A phenylalanine juts from a helix of the UPF0102 protein CW354_07245, from Parvularculaceae. Leucines and a methionine continue the greasy surface around it, and arginines line the edge. This patch is the target of an 88-residue helical minibinder.

Target sequence: MTPGAETDRRRRAERGGRRAEFLASLTLMLKGFAILERRFKTPAGEIDLIAKRGPLLVFAKVKARGTADQAVEAVTASARRRIERAAGLFLARRAHLAECVMRYDILAVSGLRVRHKPDAWREGE

Starting binder: DEEEREAQMRALLLDFAEMVKDEDEAEVDELIALVARTFADNPNLEDMLRSAFKAAGVSDDKAKKYIRKLKKARKKYKKEEKKKKKKK

Modelled complex:
């Protein structure tokens, strides 16, 4: 594998990830969510999307999979723990969100289709 | 809060513009319809999308075509939403 081919594959994968996150963002907005953050990075982990609808605060993982079940299977327990830690850091500086009900969702994106798995896991699961 | 929502909309519309600047027009129709529905009630949608196309380097010809498609999709969506409300 050549260095140029490896760099091109990485850039193509990054563009594909941005497309999936764009489609997931619009899907959540059409369901009434306001997007608070995209690609929220912390030392403990990263959250693809953070969104709010009334008292509901959603931390979402976006996966390039054809079905919600495939996307759920692709999110490991380790990845879930990192997302949960990053969610804690997000909230630590945003006291006005402390009363929100927290939910962890997965969005599976394939082509232009987005399949939304709400409440995909609970903290500690 | 209003400023943060507008900033997120600007960022999303820029992402859209960059996604479509080199795409075939047939594949863009569904994306335009999605954008039109998502932001149907925002009076600044057309102007903000024009700015995003300019920032992304979308040609003037493509930008004009996509804005016309957007306006048509937005009008169609609002008409269908009116019908749904009258049924109830």
């Amino acid at each position: 594998m050549t260095p140029g081919a490896e760099t091109d594959r990485r850039r193509r994968a990054e563009r594909g990830g941005r497309r999936a996150e764009f489609l997931a963002s619009l899907t959540l907005m059409l369901k009434g969510f306001a997007i608070l953050e995209r690609r929220f990075k912390t030392p403990a982990g990263e959250i693809d999307l953070i969104a709010k609808r009334g008292p509901l605060l959603v931390f979402a993982k976006v996966k390039a999979r054809g079905t919600a079940d495939q996307a759920v299977e692709a999110v490991t327990a380790s990845a879930r723990r990192r997302i949960e830690r990053a969610a804690g850091l997000f909230l630590a500086r945003r006291a006005h969100l402390a009363e929100c009900v927290m939910r962890y969702d997965i969005l599976a994106v394939s082509g232009l289709r987005v399949r939304h798995k709400p409440d995909a896991w609970r903290e500690g699961e | 809060d209003e400023e943060e929502r507008e900033a997120q909309m600007r960022a999303l519309l820029l992402d859209f513009a960059e996604m479509v600047k080199d795409e075939d027009e047939a594949e863009v129709d569904e994306l335009i319809a999605l954008v039109a529905r998502t932001f149907a009630d925002n009076p600044n949608l057309e102007d903000m999308l024009r700015s995003a196309f300019k920032a992304a380097g979308v040609s003037d010809d493509k930008a004009k075509k996509y804005i016309r498609k957007l306006k048509k999709a937005r009008k169609k969506y609002k008409k269908e939403e009116k019908k749904k409300k009258k049924k109830k």

The binder's first helix lies across that phenylalanine, F22, and the target's R19 and R38. Its second helix covers the target's L26, M29, L30 and L112. Each mutant is built on the running best and compared with it. Every structure and effect here comes from computer prediction, with nothing measured.

## Tryptophan and methionine on helix 2

The binder's E30 rests on target L112, and its L34 on target L26. What happens to predicted affinity with E30W/L34M?

It falls steeply. W30 still meets L112 and M34 adds target L30, but the binder's F39 loses target L26. The bulkier pair may disturb how helix 2 sits.

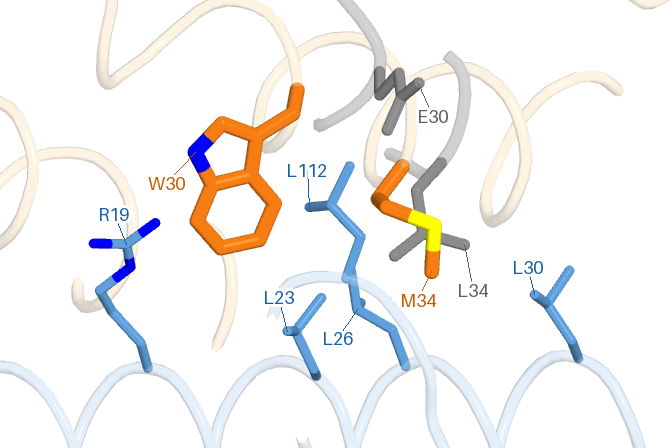
L34M and E30W near target L26, L30 and L112, with old side chains in gray, new ones in orange and target residues in blue. Only one of the repeated predictions is pictured each time, with dashes for its possible hydrogen bonds; the description keeps to bonds found in a majority of the models.

## Two rings and a lysine

The binder's F16 lies against target F22, while E30 and L31 share target L112. Is predicted binding lower or higher after F16Y/E30K/L31F?

Much lower. All three keep their partners, and F31 also reaches target R19, F22 and L23. Added contact need not mean a better fit: the ring may crowd this spot, or the lysine may be unwelcome on an arginine-rich target.

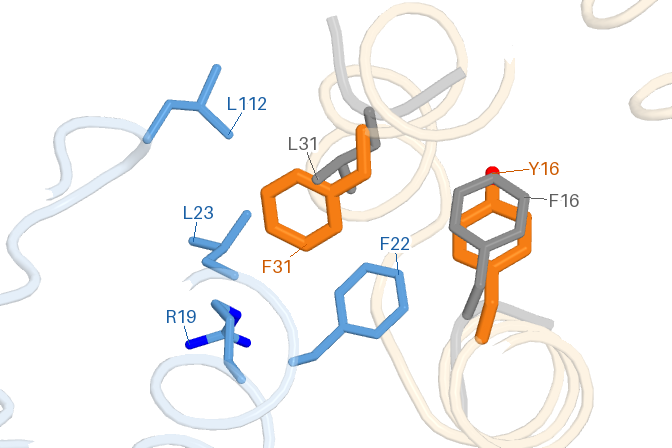
L31F and F16Y beside target R19, F22, L23 and L112.

## Positions 15 and 39

The binder's D15 forms a salt bridge with target R38, and F39 covers target L26 and M29. Does D15I/F39Y tend to improve or spoil modelled binding?

It spoils it badly, and the binder shifts position. I15 touches target F22 and R38 but cannot pair with a charge, while Y39 only grazes M29. Both ends of the interface have probably loosened.

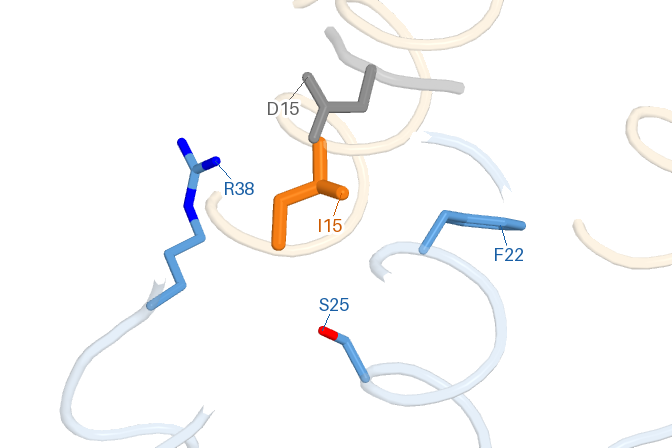
D15I among target F22, S25 and R38.

## Neighbors on helix 1

The binder's D15 pairs with target R38, and F16 beside it meets target F22. What is the predicted effect of D15L/F16M?

Decline, and a large one. Both new side chains lie on F22, but the salt bridge is gone, as is the contact between binder L12 and R38. Extra grease seems a poor trade for a charge pair and an aromatic ring.

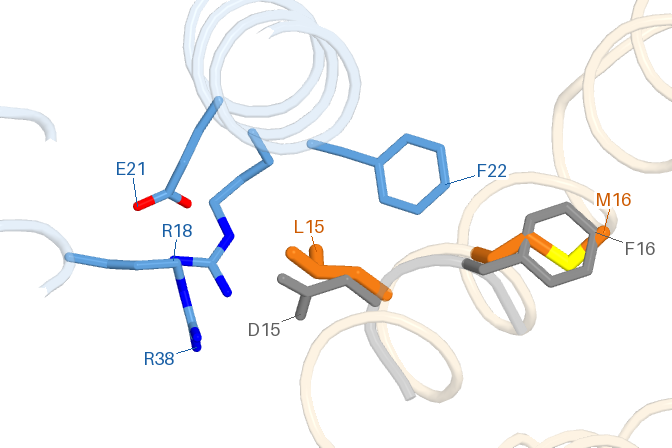
D15L and F16M near target R18, E21, F22 and R38.

## The ends of the interface

The binder's R5 and A11 merely brush target A34 and R38, respectively, while F39 sits on target L26 and M29. On a budget that covers only predicted improvements, does R5I/A11Q/F39Y qualify?

It doesn't; modelled binding goes down. I5 and Q11 settle against A34 and R38, but Y39 keeps only M29. Tyrosine's hydroxyl may fit awkwardly on this nonpolar surface.

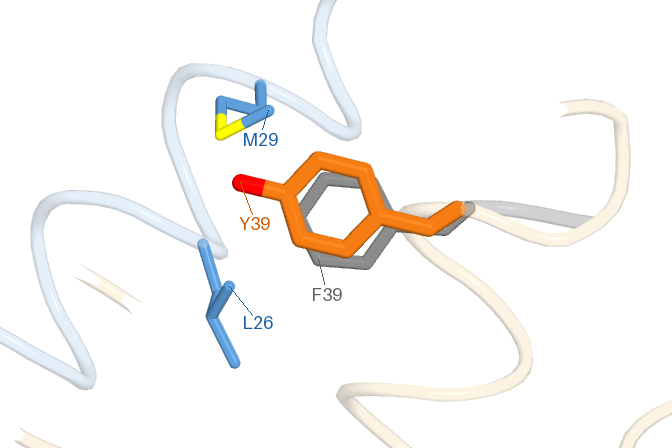
F39Y next to target L26 and M29.

## A pair of phenylalanines

The binder's L31 touches target L112, and V35 just reaches target F22 and L26. How does predicted affinity respond to L31F/V35F?

It drops sharply, and the binder can no longer be placed with confidence. Two rings a helical turn apart may be more than the space holds, though there are no reliable contacts to check.

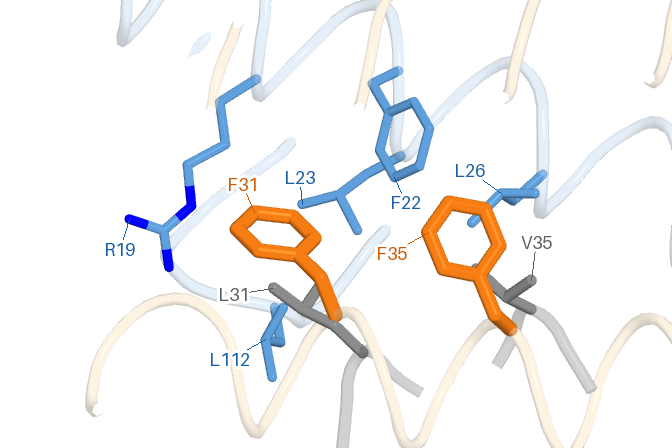
L31F and V35F, with target R19, F22, L23, L26 and L112.

## From the loop into helix 2

The binder's loop residue E23 makes a salt bridge to target R19, while L31 and L34 meet target L112 and L26. Does E23R/L31Y/L34A leave predicted binding lower or higher?

Far lower. R23 brings a positive charge close to R19, Y31 spreads onto target R19 and L23, and A34 hardly reaches L26. Repulsion, crowding and lost packing are all plausible causes.

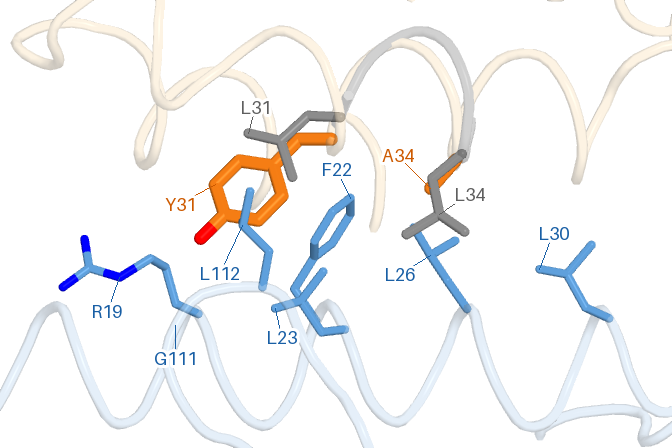
L31Y and L34A near target R19, F22, L23, L26, L30 and L112.

## Positions 4, 19 and 30

The binder's E4 has no steady partner, M19 lies on target R19 and F22, and E30 on target L112. Is E4N/M19I/E30V expected to help or harm binding?

It helps, and this mutant becomes the running best. N4 brushes target I35 and L36, I19 adds target R18, and V30 stays on L112. The binder's Q8 also gains target I35, and D22 bridges to target R15. Compact nonpolar side chains may suit positions 19 and 30, though no single edit can take the credit.

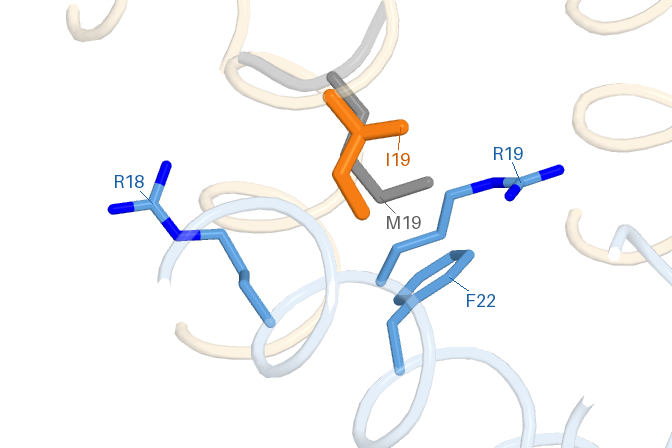
M19I against target R18, R19 and F22.

## Two branched side chains

The binder's E23 pairs with target R19, and F39 spans target L26 and M29. What verdict describes the predicted effect of E23T/F39I?

Decline. T23 gives up the salt bridge, and I39 holds M29 alone. Isoleucine may lack the reach to cover both target residues as the ring does.

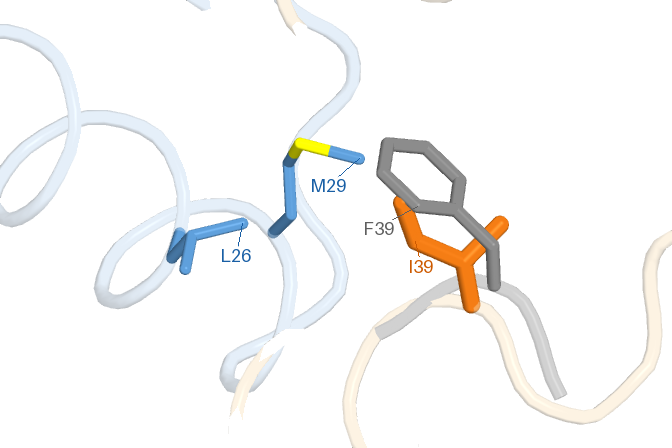
F39I beside target L26 and M29.

## Positions 23, 35 and 60

The binder's E23 bridges to target R19, V35 skims target F22 and L26, and D60 has no steady contact. If only predicted gains are worth making, does E23A/V35I/D60G make the cut?

No; modelled binding is flat. I35 in the binder now sits firmly on F22 and L26, while A23 and G60 have no lasting partner. Either the bridge matters little or the new packing offsets its loss.

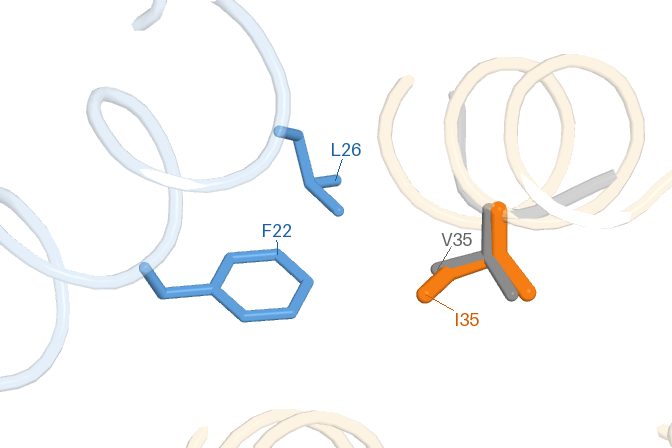
V35I facing target F22 and L26.

## Moving bulk along helix 1

The binder's A11 grazes target R38, and L12 lies on target S25 and R38. On helix 2, E27 pairs with target R19 and touches L112. Where does predicted affinity go with A11Y/L12A/E27L?

A long way down. Y11 meets R38 and L27 keeps both neighbors without the charge pair, but A12 only brushes target F22 and L26. The binder's D15 trades target R38 for R18, and D22 loses its bridge. Shrinking L12 may leave a hollow that tyrosine next door cannot fill.

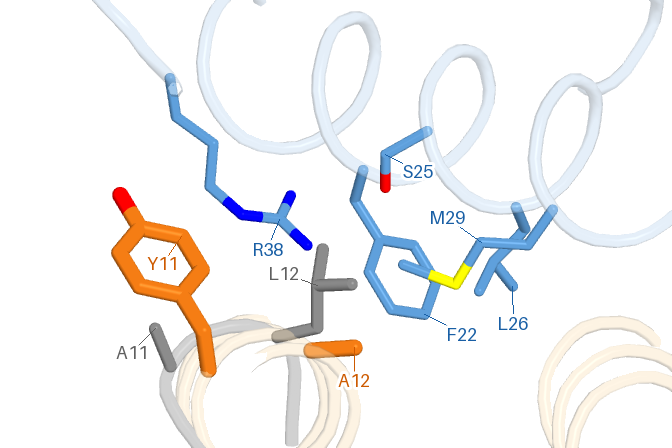
L12A and A11Y near target F22, S25, L26, M29 and R38.

## Positions 8 and 48

The binder's Q8 touches target I35 and hydrogen-bonds to the backbone of target L36, while M48, on helix 3, has no steady contact. Is predicted binding lower or higher with Q8I/M48V?

Higher, so both edits join the running best. I8 loses the hydrogen bond but stays on I35, and binder L12 gains target F22. A nonpolar partner probably suits this strand isoleucine. V48 makes no lasting target contact but could contribute through the fold.

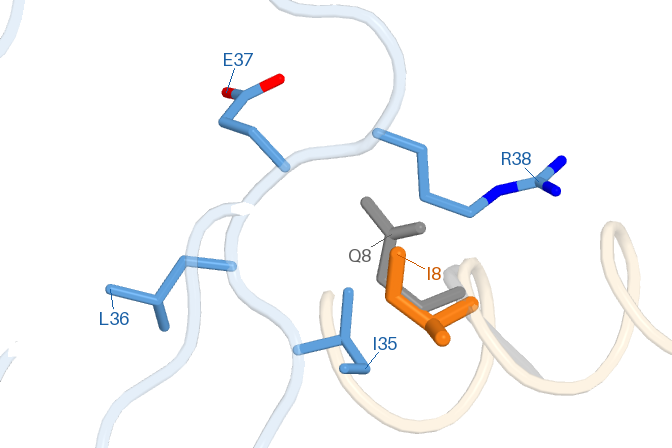
Q8I alongside target I35, L36, E37 and R38.

## A serine and two tyrosines

The binder's D15 now pairs with target R18, R38 and R39, while E27 and V30 rest on target L112. Does D15S/E27Y/V30Y improve or spoil modelled binding?

It spoils it severely. The tyrosines keep L112, but S15 makes none of the three salt bridges, and the binder's E18, I19 and D22 lose contacts with target R18 or R15. Every mutant that replaces D15 has fared badly, suggesting that its charge anchors helix 1, although it never changes alone.

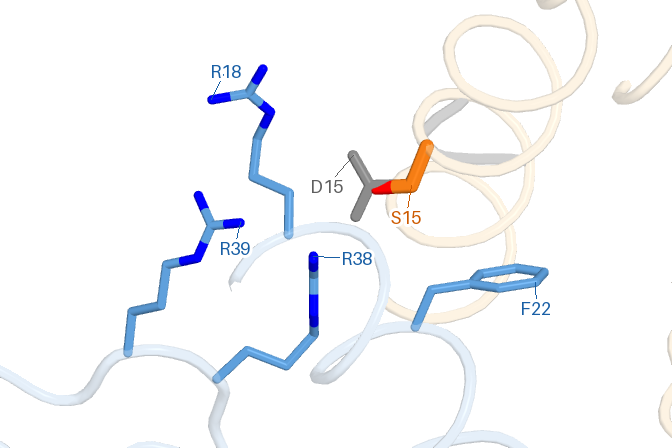
D15S amid target R18, F22, R38 and R39.

## Positions 23, 27 and 37

The binder's E23 bridges to target R19, E27 touches target L112, and R37 lies on target L30. What predicted change follows E23S/E27Y/R37H?

None, or close to it, so the running best stays. S23 hydrogen-bonds to R19, Y27 keeps L112 and hydrogen-bonds to the backbone of target G111, and H37 keeps L30. These positions seem to accept substitutes that preserve their partners.

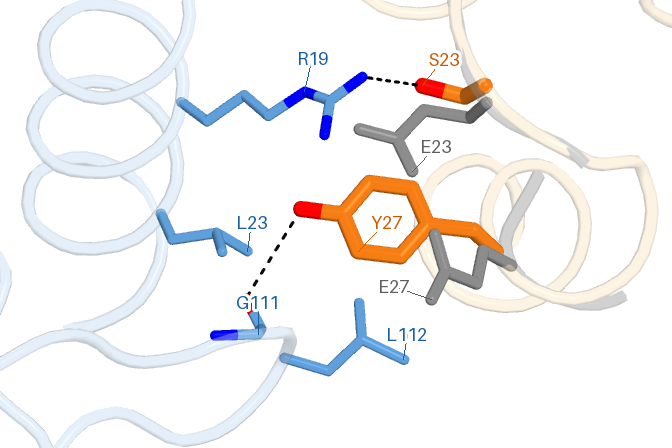
E27Y and E23S near target R19, L23, G111 and L112.

## Two acids and a leucine

The binder's D22 and E23 pair with target R15 and R19, and L31 meets target L112. Would D22G/E23S/L31M earn a place on a list of predicted improvements?

It wouldn't; modelled binding is about level. Both bridges go, but binder E27 picks up R19, and M31 touches target F22 as well as L112. Flexible methionine may fit where the rings tried at 31 do not.

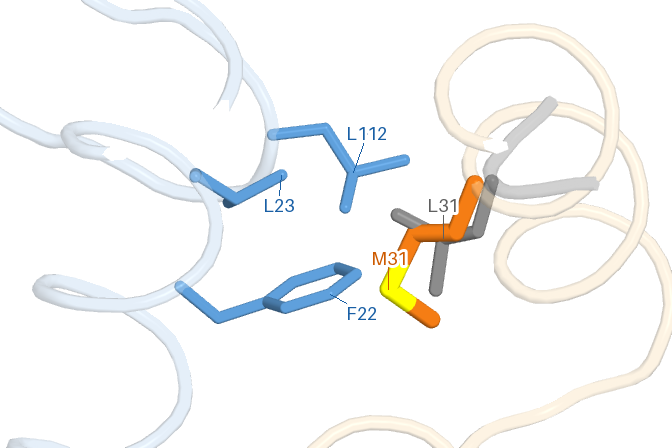
L31M with target F22, L23 and L112.

## Proline, histidine and glutamine

The binder's L12 nestles among target F22, S25 and R38, E18 touches target R18, and E23 pairs with target R19. What becomes of predicted affinity with L12P/E18H/E23Q?

It plunges. H18 keeps R18 and Q23 grazes R19, while P12 leaves F22 and S25 for M29 and R38. The binder's N4 and I8 both lose target I35. Proline lacks the backbone NH that a helix needs, so it probably distorts helix 1.

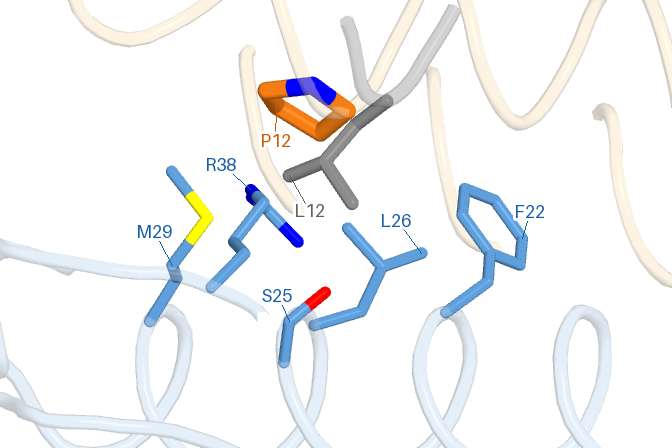
L12P among target F22, S25, L26, M29 and R38.

## Positions 23, 35 and 80

The binder's E23 bridges to target R19, V35 lightly touches target F22 and L26, and E80 has no steady partner. Is predicted binding lower or higher after E23A/V35I/E80L?

Neither; it is essentially the same. The new I35 leans on F22, while A23 and L80 make no lasting contact. Binder E27 again takes up R19, which may be why the loop's acid can be spared.

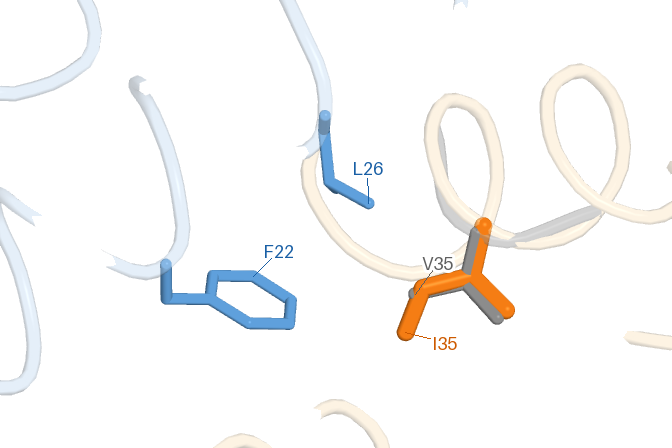
V35I near target F22 and L26.

## Swapping a ring between helices

The binder's I8 sits on target I35, E27 on target L112, and F39 on target L26 and M29. Is I8F/E27D/F39L predicted to strengthen or weaken binding?

It weakens it. F8 spreads over target M29, I35 and R38, but binder N4 loses its hydrogen bond to the I35 backbone. D27 keeps L112, while L39 scarcely reaches M29. Like every replacement for F39, leucine loses L26, which may be part of the cost.

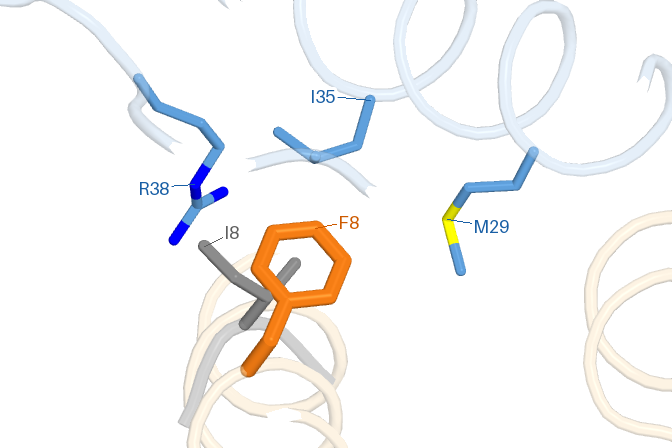
I8F against target M29, I35 and R38.

## Positions 16, 22 and 38

The binder's F16 lies on target F22, D22 pairs with target R15, and T38 meets target L26 and M29. Which word sums up the predicted effect of F16E/D22Q/T38V?

Decline, on a large scale, with no dependable placement of the binder. Putting a charge against F22 is the likeliest cause on chemical grounds, but contacts cannot confirm it.

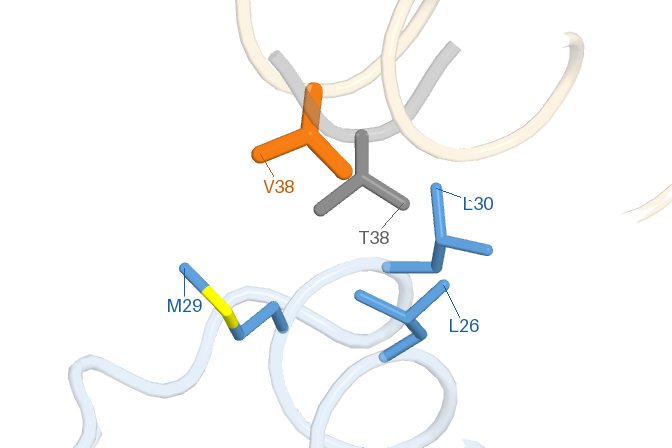
T38V, laid onto the running best's pose, near target L26, M29 and L30.

## What the target wants

The best design overall carries E4N/Q8I/M19I/E30V/M48V. It has a confidently modelled interface and is predicted to bind better than the start.

Final binder: DEENREAIMRALLLDFAEIVKDEDEAEVDVLIALVARTFADNPNLEDVLRSAFKAAGVSDDKAKKYIRKLKKARKKYKKEEKKKKKKK

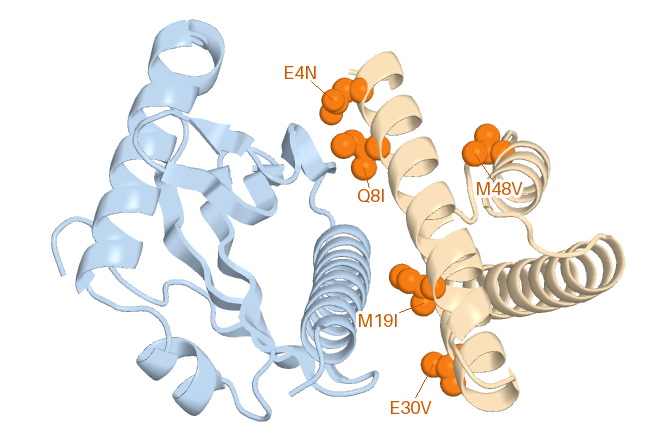
The whole final complex, with the target in pale blue, the binder in pale orange and side chains that differ from the start as orange spheres.

The predictions favor a nonpolar center with an acid at its rim, although edits always came in groups, so each position's role is inferred. The binder's L12, F16 and I19 surround target F22, and its D15 faces target R18, R38 and R39. On helix 2, F39 covers target L26 and M29 alongside T38, while V30 and a leucine or methionine at 31 suit target L112. Near the binder's N terminus, N4 and I8 give target I35 a backbone hydrogen bond and a nonpolar partner.

The binder's positions 22, 23, 27, 35 and 37 tolerate some substitutions, with no predicted gain. The predictions argue against removing the charge at 15, shrinking L12 or making it proline, replacing F16, F39 or L34, and putting rings at 30 or 31.